# An antibody Fv against a Planctomycetota acyl carrier protein

The target is an acyl carrier protein from Planctomycetota.

Target sequence: MKNPLVIEQELLEFVSQNADYTGEMDKTVDLIDESILDSLLVTDLALFIESSYGVTLGVGDISPGKMRSVERIAQLVCTKLEKAAKAA

Starting heavy (HC) and light (LC) chains, each numbered sequentially: VH: QVQLVQSGAEVKKPGSSVKVSCKASGGTFSDYAISWVRQAPGQGLEWMGGIIIEDDSTNYAQKFQGRVTITADESTSTAYMELSSLRSEDTAVYYCARFGGELTGLFSLDVWGQGTMVTVSS VL: QSVLTQPPSVSGAPGQRVTISCTGGNSNSGKNLLVHWYQQLPGAAPKLLIYGNKVRPSGVPDRFSGSQSGTSASLAITGLQADDEADYYCQSLEFRQQAWFFGGGTQLTVL

A model of the two together, with the target as the first chain:
């Protein structure tokens, strides 16, 4: 399984490159309250996650609670990777 | 072929409640999210709320918060919408519709029920 | 109230091209709109026509197409047929509030 800190950094880079945000972007920034995640970026992020980590995201994964920060998004990805490894 | 079949038309008095059913077939019900959308005569589509079957989580449009309850029964592959404290303005066709499991269709409603007419009159 | 604005009606002759716009309001400058399009034939339930701005589900003819630029999305219909006469709705997600909302709808008349 890929290193969780590497996953977090890759997600941070993706969000930083695609966000219209002038503050300092770190893993704890509230992507919802700062209006960084709009409907299009949420979709692009979800596709990036599936292609980059080989996980499957369902309707219930794409929620403000699970995507509020890069830190939480990384936790979602790691949970999906652990679930996939146990099913193998 | 996923299909959604809804319960039949209802006539209700103001102040009462209605419960509409939506039975799914042809797929894996636990993978769905079911939305309820209504349409008053001659008017547009209005999202009321939805349920994610797998974790039984619900979300409601603010306009209907407190009056609408959405539930699901996995053993019968059936979702339900109950609207309470009915008013004449609630006269509408009520649709259920499915969000599919595919990411590229995220939040799109790819399968619709046939609609259930609810008439509220005294 | 709808936060997606559509023209109330459009019309065209058989064989012609029409477009239907869907414009988001109250978003920050530079926010990109993601919409799904639905067709509702007279007396029928809505049907998914285009999702993710531009993707056609299986069974939807390629004369239906979608596009997006900034806070605006567009549905184009070429080679108009009498059977295209319907109401068309755009839909989007306000992710912050987990609210799904429809545009007001556009009545297409084929003359």
């Amino acid at each position: 399984m890929k290193n969780p800190l590497v996953i977090e950094q890759e997600l941070l880079e993706f969000v930083s490159q695609n966000a219209d945000y002038t503050g300092e972007m770190d893993k704890t920034v509230d992507l919802i309250d700062e209006s960084i995640l709009d409907s299009l970026l949420v979709t692009d992020l979800a596709l990036f996650i599936e292609s980059s980590y080989g996980v499957t995201l369902g309707v219930g994964d794409i929620s403000p609670g699970k995507m509020r920060s890069v830190e939480r998004i990384a936790q979602l990805v790691c949970t999906k990777l652990e679930k996939a490894a146990k099913a193998a | 072929q996923v299909q959604l079949v809804q319960s039949g038309a209802e006539v209700k008095k103001p102040g009462s409640s209605v419960k509409v059913s939506c039975k799914a077939s042809g797929g894996t019900f636990s993978d769905y999210a079911i939305s309820w959308v209504r349409q008053a005569p001659g008017q547009g589509l209005e999202w009321m709320g939805g349920i994610i079957i797998e974790d039984d989580s619900t979300n409601y449009a603010q306009k209907f918060q407190g009056r609408v309850t959405i539930t699901a029964d996995e053993s019968t592959s059936t979702a339900y919408m109950e609207l309470s404290s009915l008013r004449s303005e609630d006269t509408a066709v009520y649709y259920c519709a499915r969000f599919g499991g595919e990411l590229t269709g995220l939040f799109s409603l790819d399968v619709w029920g046939q609609g259930t007419m609810v008439t509220v009159s005294s | 109230q709808s936060v997606l604005t559509q023209p109330p009606s459009v019309s065209g002759a058989p064989g012609q091209r029409v477009t239907i716009s869907c414009t988001g309001g109250n978003s920050n400058s530079g926010k990109n709109l993601l919409v799904h399009w639905y067709q509702q034939l007279p007396g029928a339930a809505p049907k998914l026509l285009i999702y993710g701005n531009k993707v056609r589900p299986s069974g939807v003819p390629d004369r239906f197409s979608g596009s997006q630029s900034g806070t605006s999305a567009s549905l184009a219909i070429t080679g108009l047929q009498a059977d295209d006469e319907a109401d068309y709705y755009c839909q989007s997600l306000e992710f912050r509030q987990q609210a799904w909302f429809f545009g007001g709808g556009t009545q297409l008349t084929v003359l």

All structures and binding outcomes here are computed predictions, untested by experiment.

## The light-chain loops and the neighbouring HC CDR3

The first step is LC R96S. Arg96 lies against target Ile32, forms a salt bridge with Asp33 and hydrogen-bonds to Ser35. With serine in the sequence, predicted affinity is about unchanged, so the starting design remains the running best. Ser96 only grazes target Ile32 and Pro64, while HC Phe99 and Leu103 gain hydrophobic contacts. These may offset the lost polar bonds, or those bonds may be worth little.

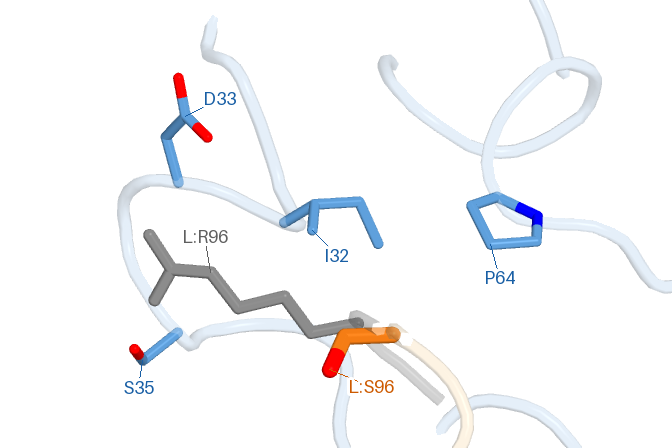
LC R96S near target Ile32, Asp33, Ser35 and Pro64, with the old side chain gray, the new one orange and the target blue. These views use one predicted model apiece and draw its polar contacts as dashes; the text follows the consensus of the predictions, so the two can differ.

The next step pairs LC N32S with LC F95Y. Asn32 makes a backbone hydrogen bond to target Asp38 and touches Leu40. Phe95 fills a largely hydrophobic patch of target Ile32, Leu37, Val42, Ile62, Ser63, Pro64 and Met67. The pair is predicted to be affinity-neutral and is set aside. Ser32 loses the hydrogen bond, whereas Tyr95 stays in the patch and bonds to the target Ile62 backbone. The site seems to accept another aromatic ring, though opposing effects could be cancelling.

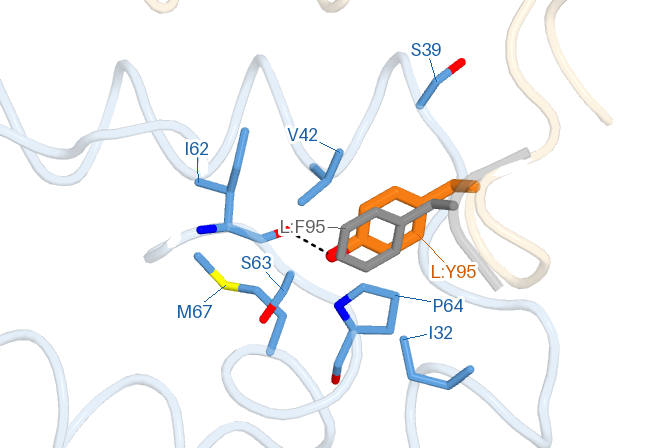
LC F95Y among target Ile32, Ser39, Val42, Ile62, Ser63, Pro64 and Met67.

HC L103F and LC F95R come next. Leu103, in HC CDR3, rests on target Ala46, Leu47 and Glu50 along a helix, and Phe95 occupies its hydrophobic patch. Against the running best, the computed outcome is strongly negative for binding. The variant finds no reliable placement on the target. Burying a charge at LC 95 is a plausible cause, but the larger HC side chain could contribute.

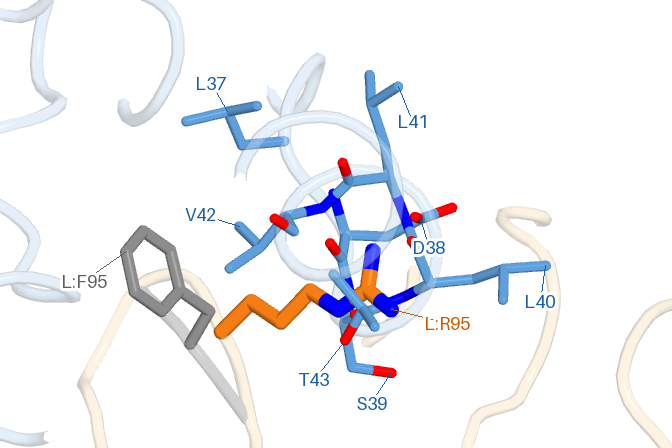
LC F95R, overlaid on the earlier pose, beside target Leu37 through Thr43.

Another step combines HC L103V, at the same helix contact, with LC K31Y in CDR1. Lys31 touches target Asp38 and hydrogen-bonds to the Ser35 backbone. Incorporating both is expected to boost affinity, and they enter the running best. Val103 keeps leucine's partners, Tyr31 lies against target Asp38, and LC Leu93 gains a backbone hydrogen bond to target Ser39. The Fv may seat more snugly, but neither mutation can be credited alone.

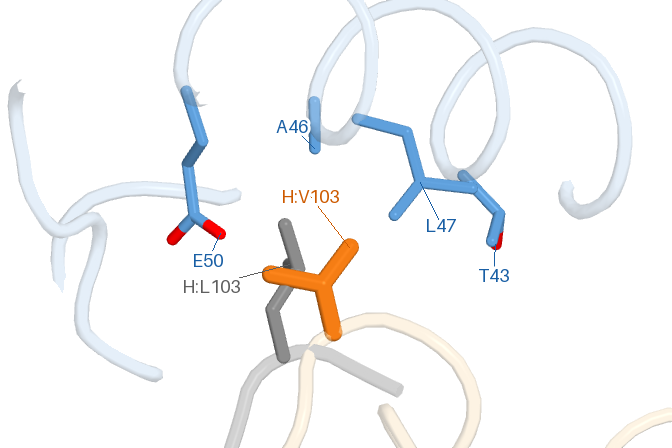
HC L103V against target Thr43, Ala46, Leu47 and Glu50.

HC L106T alters a CDR3 leucine that contacts target Ile62. This variant is predicted to show weaker binding than the running best, and it is dropped. Thr106 holds no lasting contact and the pose shifts. LC Leu34 gains contacts, but HC Val103 leaves target Glu50 and LC Leu93 loses its bond to Ser39. Threonine is probably too short and polar to brace the loop against Ile62.

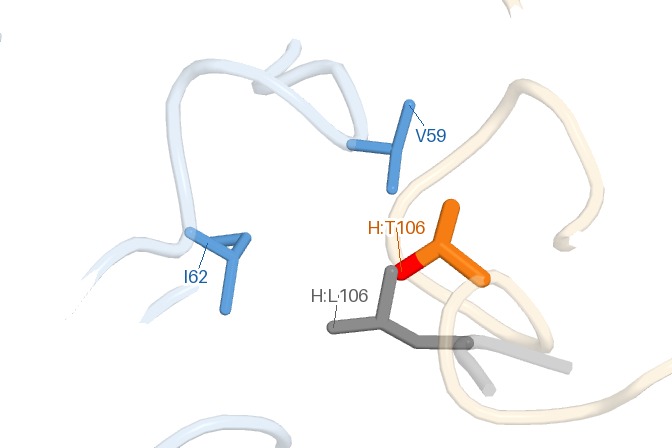
HC L106T near target Val59 and Ile62.

## The light-chain surface around target Ser39 and Ile32

LC L93H changes the CDR3 residue that makes that backbone hydrogen bond to target Ser39. Once histidine is present, predicted affinity is higher, and the mutation is kept. His93 retains the backbone bond and adds a side-chain hydrogen bond to the same serine, which HC Phe107 now also touches. The imidazole likely helps by offering a polar partner that leucine cannot.

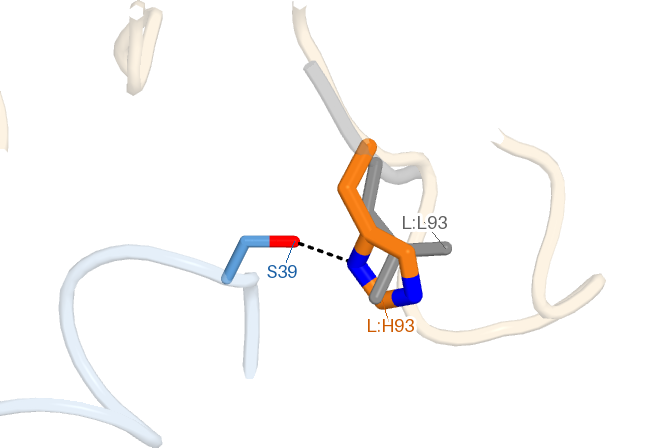
LC L93H beside target Ser39.

The following step introduces LC N32D, N53D and R96K. In the running best, Asn32 contacts target Leu40, Asn53 in CDR2 skims it, and Arg96 touches only Ile32. The set is predicted to be affinity-neutral and is not retained. Asp32 and Lys96 keep the same partners, while Asp53 has no steady one. These positions appear to tolerate the added negative charge.

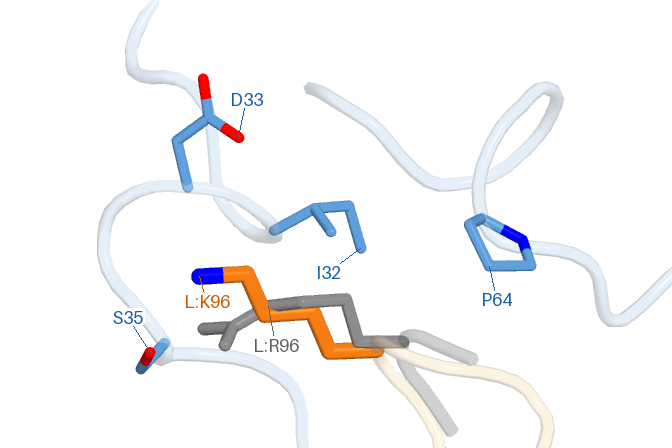
LC R96K near target Ile32, Asp33, Ser35 and Pro64.

LC N32Y puts an aromatic ring in place of the asparagine beside target Leu40. The computed outcome is flat for binding, leaving the running best as it is. Tyr32 makes no consistent contact, which suggests that asparagine's contact with Leu40 contributes little.

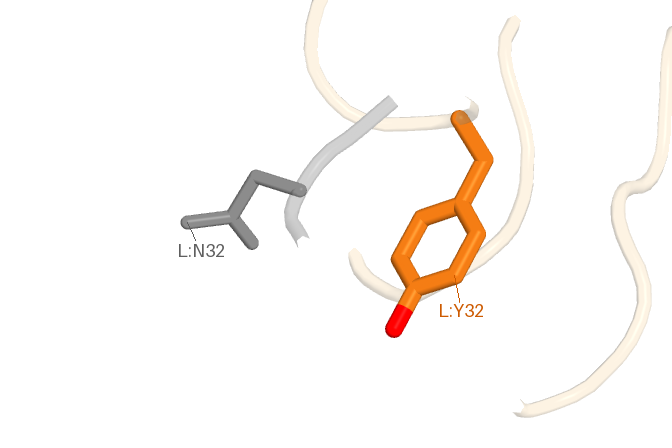
LC N32Y, with the earlier binder overlaid on the new pose and no target residue close enough to draw.

LC F95R now appears alone, replacing the ring that touches target Ile32, Leu37, Asp38, Val42, Ile62, Ser63 and Pro64. Incorporating it is predicted to reduce affinity sharply, and it is rejected. Again no dependable pose emerges, this time without any HC mutation. The patch apparently needs an aromatic anchor and cannot compensate for a buried guanidinium group.

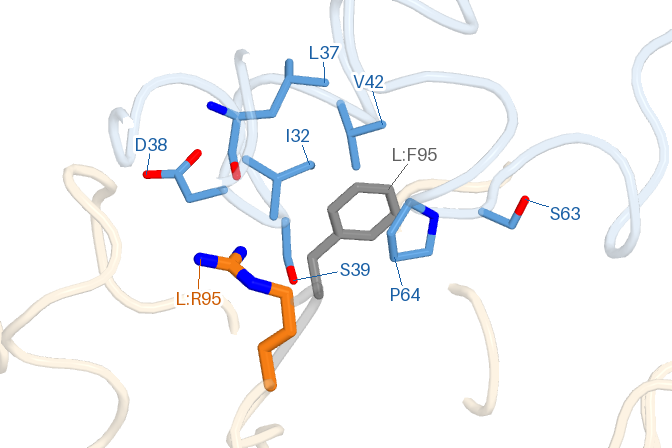
LC F95R, overlaid on the earlier pose, among target Ile32, Leu37, Asp38, Ser39, Val42, Ser63 and Pro64.

LC R96L exchanges the arginine lying on target Ile32 for a branched hydrophobic residue. The variant is expected to show weaker binding than the running best, so arginine stays. Leu96 still touches Ile32, but HC Phe107 loses target Val42. Rigid bulk close to the backbone may disturb the neighbouring fit more than flexible arginine does.

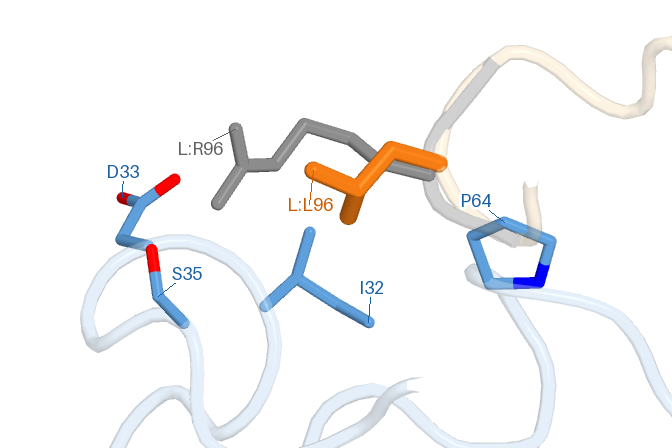
LC R96L near target Ile32, Asp33, Ser35 and Pro64.

LC Y31K, H93I and A99P arrive together. Tyr31 now only brushes target Asp38, His93 hydrogen-bonds to Ser39, and Ala99 has no regular partner. With all three in the sequence, predicted affinity is far lower, and none is kept. Lys31 grazes target Asp20, Ile93 loses the bonds to Ser39, and Pro99 stays out of contact. HC Val103 also loses target Glu50, and HC Phe107 loses Ser39 and Val42. The broken Ser39 bonds are a likely cause, although proline could also distort LC CDR3.

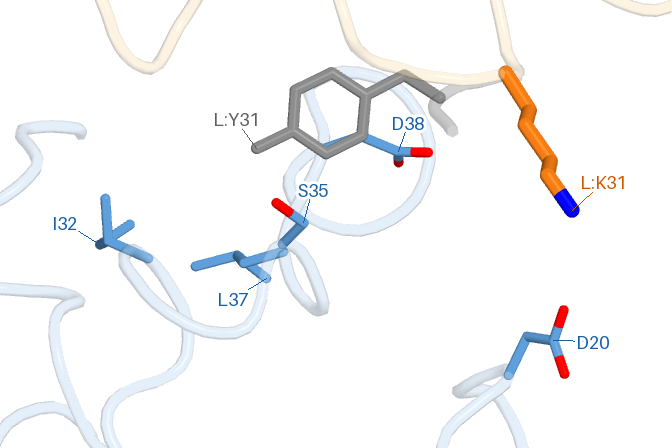
LC Y31K with target Asp20, Ile32, Ser35, Leu37 and Asp38.

LC R96A trims the side chain on target Ile32 to a methyl group. It is predicted to be affinity-enhancing and joins the running best. Ala96 only skims target Ile32 and Pro64, so new contacts do not explain the gain. A small residue may let the adjacent LC Phe95 settle better. Serine was neutral earlier, but it replaced an arginine that still had its polar bonds.

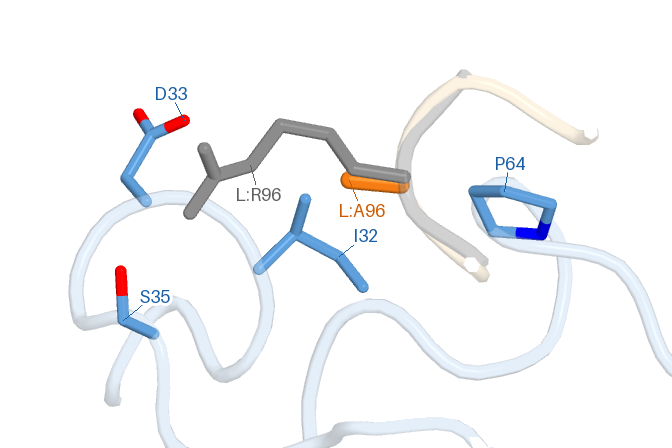
LC R96A near target Ile32, Asp33, Ser35 and Pro64.

## The heavy-chain loops and the light-chain rim

HC L106Y and F107H are combined with LC A96F. Leu106 contacts target Val42, Thr43 and Ile62, Phe107 contacts Ser39 and Val42, and Ala96 sits lightly by Ile32 and Pro64. The computed outcome is strongly negative for binding, and the running best stands. Tyr106 loses Thr43, His107 has no stable contact, and Phe96 presses on Ile32. Added polarity in the hydrophobic centre and bulk at LC 96 could each be responsible.

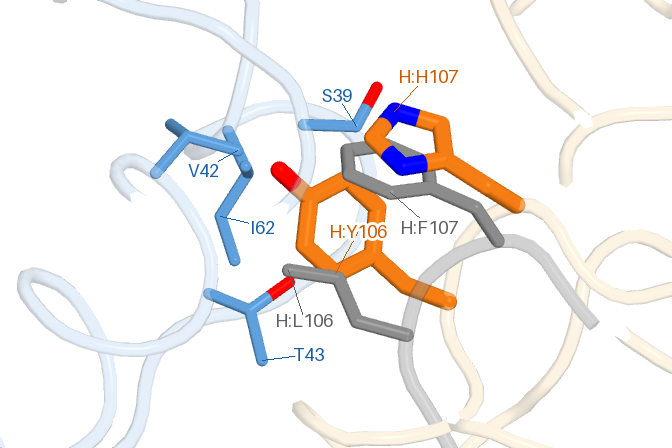
HC L106Y and F107H near target Ser39, Val42, Thr43 and Ile62.

Next come HC F99P, LC S29I and LC N32R. Phe99 touches target Val59, Ser29 has no steady partner, and Asn32 contacts Leu40 and makes a backbone hydrogen bond to Asp38. Incorporating the three is expected to boost affinity, and all are carried forward. Arg32 forms a salt bridge with target Asp38 while keeping Leu40. Pro99 scarcely reaches Val59, and Ile29 remains out of contact. HC Thr104 gains target Thr43 and HC Leu106 gains Val59, while LC Tyr31 loses Ser35. The salt bridge, unavailable to serine, aspartate or tyrosine, may help, as may a proline-stiffened HC CDR3, but neither is tested alone.

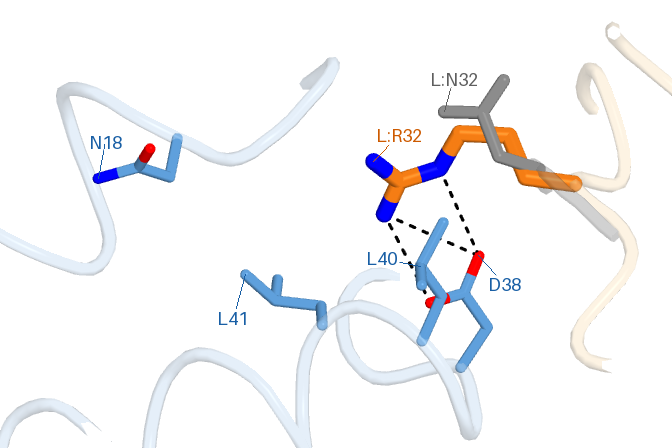
LC N32R near target Asn18, Asp38, Leu40 and Leu41.

LC Q97S shortens a CDR3 residue with no persistent target contact. The variant is predicted to bind on par with the running best, and it is not adopted. Ser97 makes no steady contact either, so the position probably matters little to recognition.

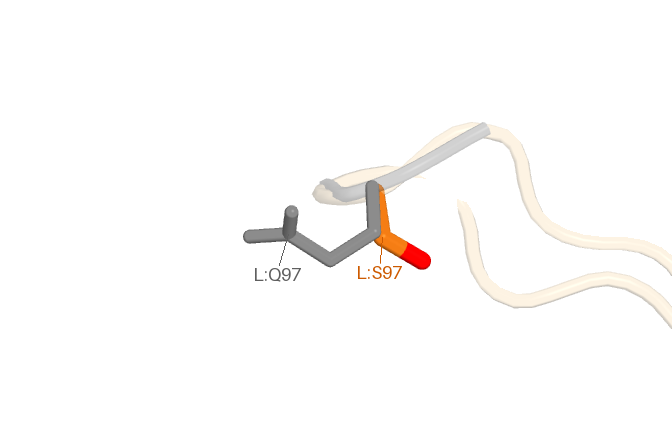
LC Q97S, with no target residue close enough to draw.

HC A33V and I52F enlarge side chains in CDR1 and CDR2. Ala33 rests on target Val59, and Ile52 brushes Val59 and Gly60. Once both are in the sequence, predicted affinity is lower, so they are discarded. Their contacts are essentially unchanged, and HC Glu54 even gains a salt bridge to target Lys66. The contacts do not account for the loss, though crowding is possible.

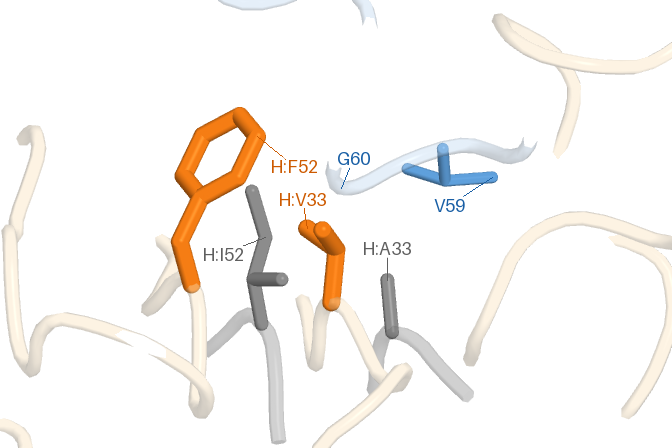
HC A33V and I52F beside target Val59 and Gly60.

HC E54Y is paired with LC A96Y. Glu54, in CDR2, has no steady partner in the running best, and Ala96 grazes target Ile32 and Pro64. The pair is predicted to be affinity-reducing and is left out. Tyr54 finds no partner, Tyr96 lies against target Ile32, and HC Ile52 closes on Val59 and Gly60. The decline fits a dislike of rigid bulk at LC 96, but the HC mutation may share the blame.

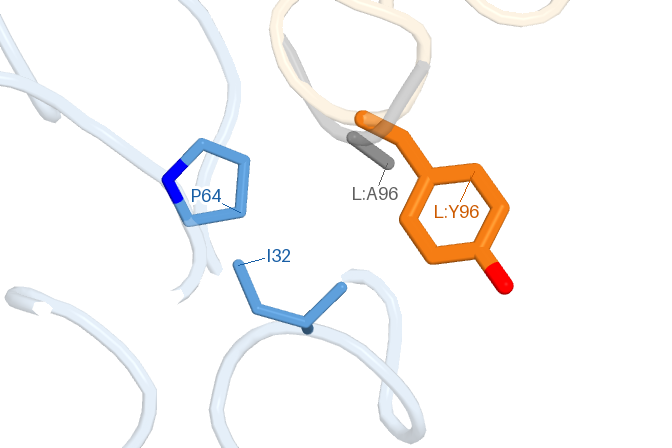
LC A96Y beside target Ile32 and Pro64.

## What the target wants from a binder

The best design carries HC F99P and L103V with LC S29I, K31Y, N32R, L93H and R96A. It is predicted to bind far better than the starting design, with a confidently modelled interface.

Best design: VH: QVQLVQSGAEVKKPGSSVKVSCKASGGTFSDYAISWVRQAPGQGLEWMGGIIIEDDSTNYAQKFQGRVTITADESTSTAYMELSSLRSEDTAVYYCARPGGEVTGLFSLDVWGQGTMVTVSS VL: QSVLTQPPSVSGAPGQRVTISCTGGNSNIGYRLLVHWYQQLPGAAPKLLIYGNKVRPSGVPDRFSGSQSGTSASLAITGLQADDEADYYCQSHEFAQQAWFFGGGTQLTVL

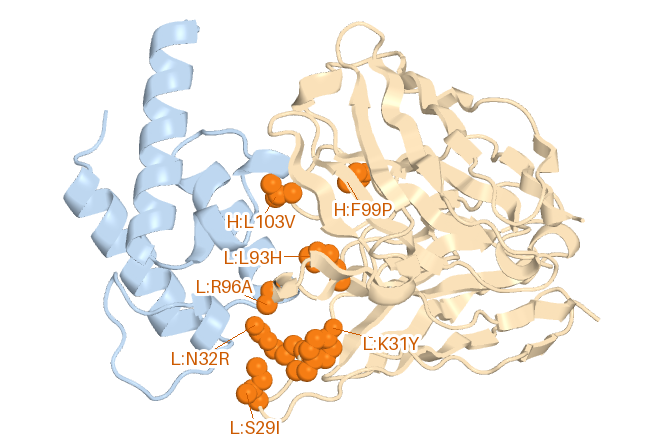
The whole complex, with the target pale blue, the binder pale orange and side chains that differ from the start as orange spheres.

The predictions favor a hydrophobic centre. LC 95 needs an aromatic ring for the patch around target Ile32, Leu37, Val42, Ile62 and Pro64. HC Leu106 and Phe107 supply nonpolar cover for target Val59, Ile62 and Val42, and a compact aliphatic residue at HC 103 suits the helix at Ala46 and Leu47.

Beside that centre, they favor well-placed polar partners: LC His93 for target Ser39 and, less certainly, LC Arg32 for Asp38. LC 96 does best as alanine.

They disfavor arginine at LC 95, a short polar residue at HC 106 and rigid bulk at LC 96. Mutations made only in combination also caution against replacing LC His93 or HC Phe107, or enlarging HC 33 and 52 together.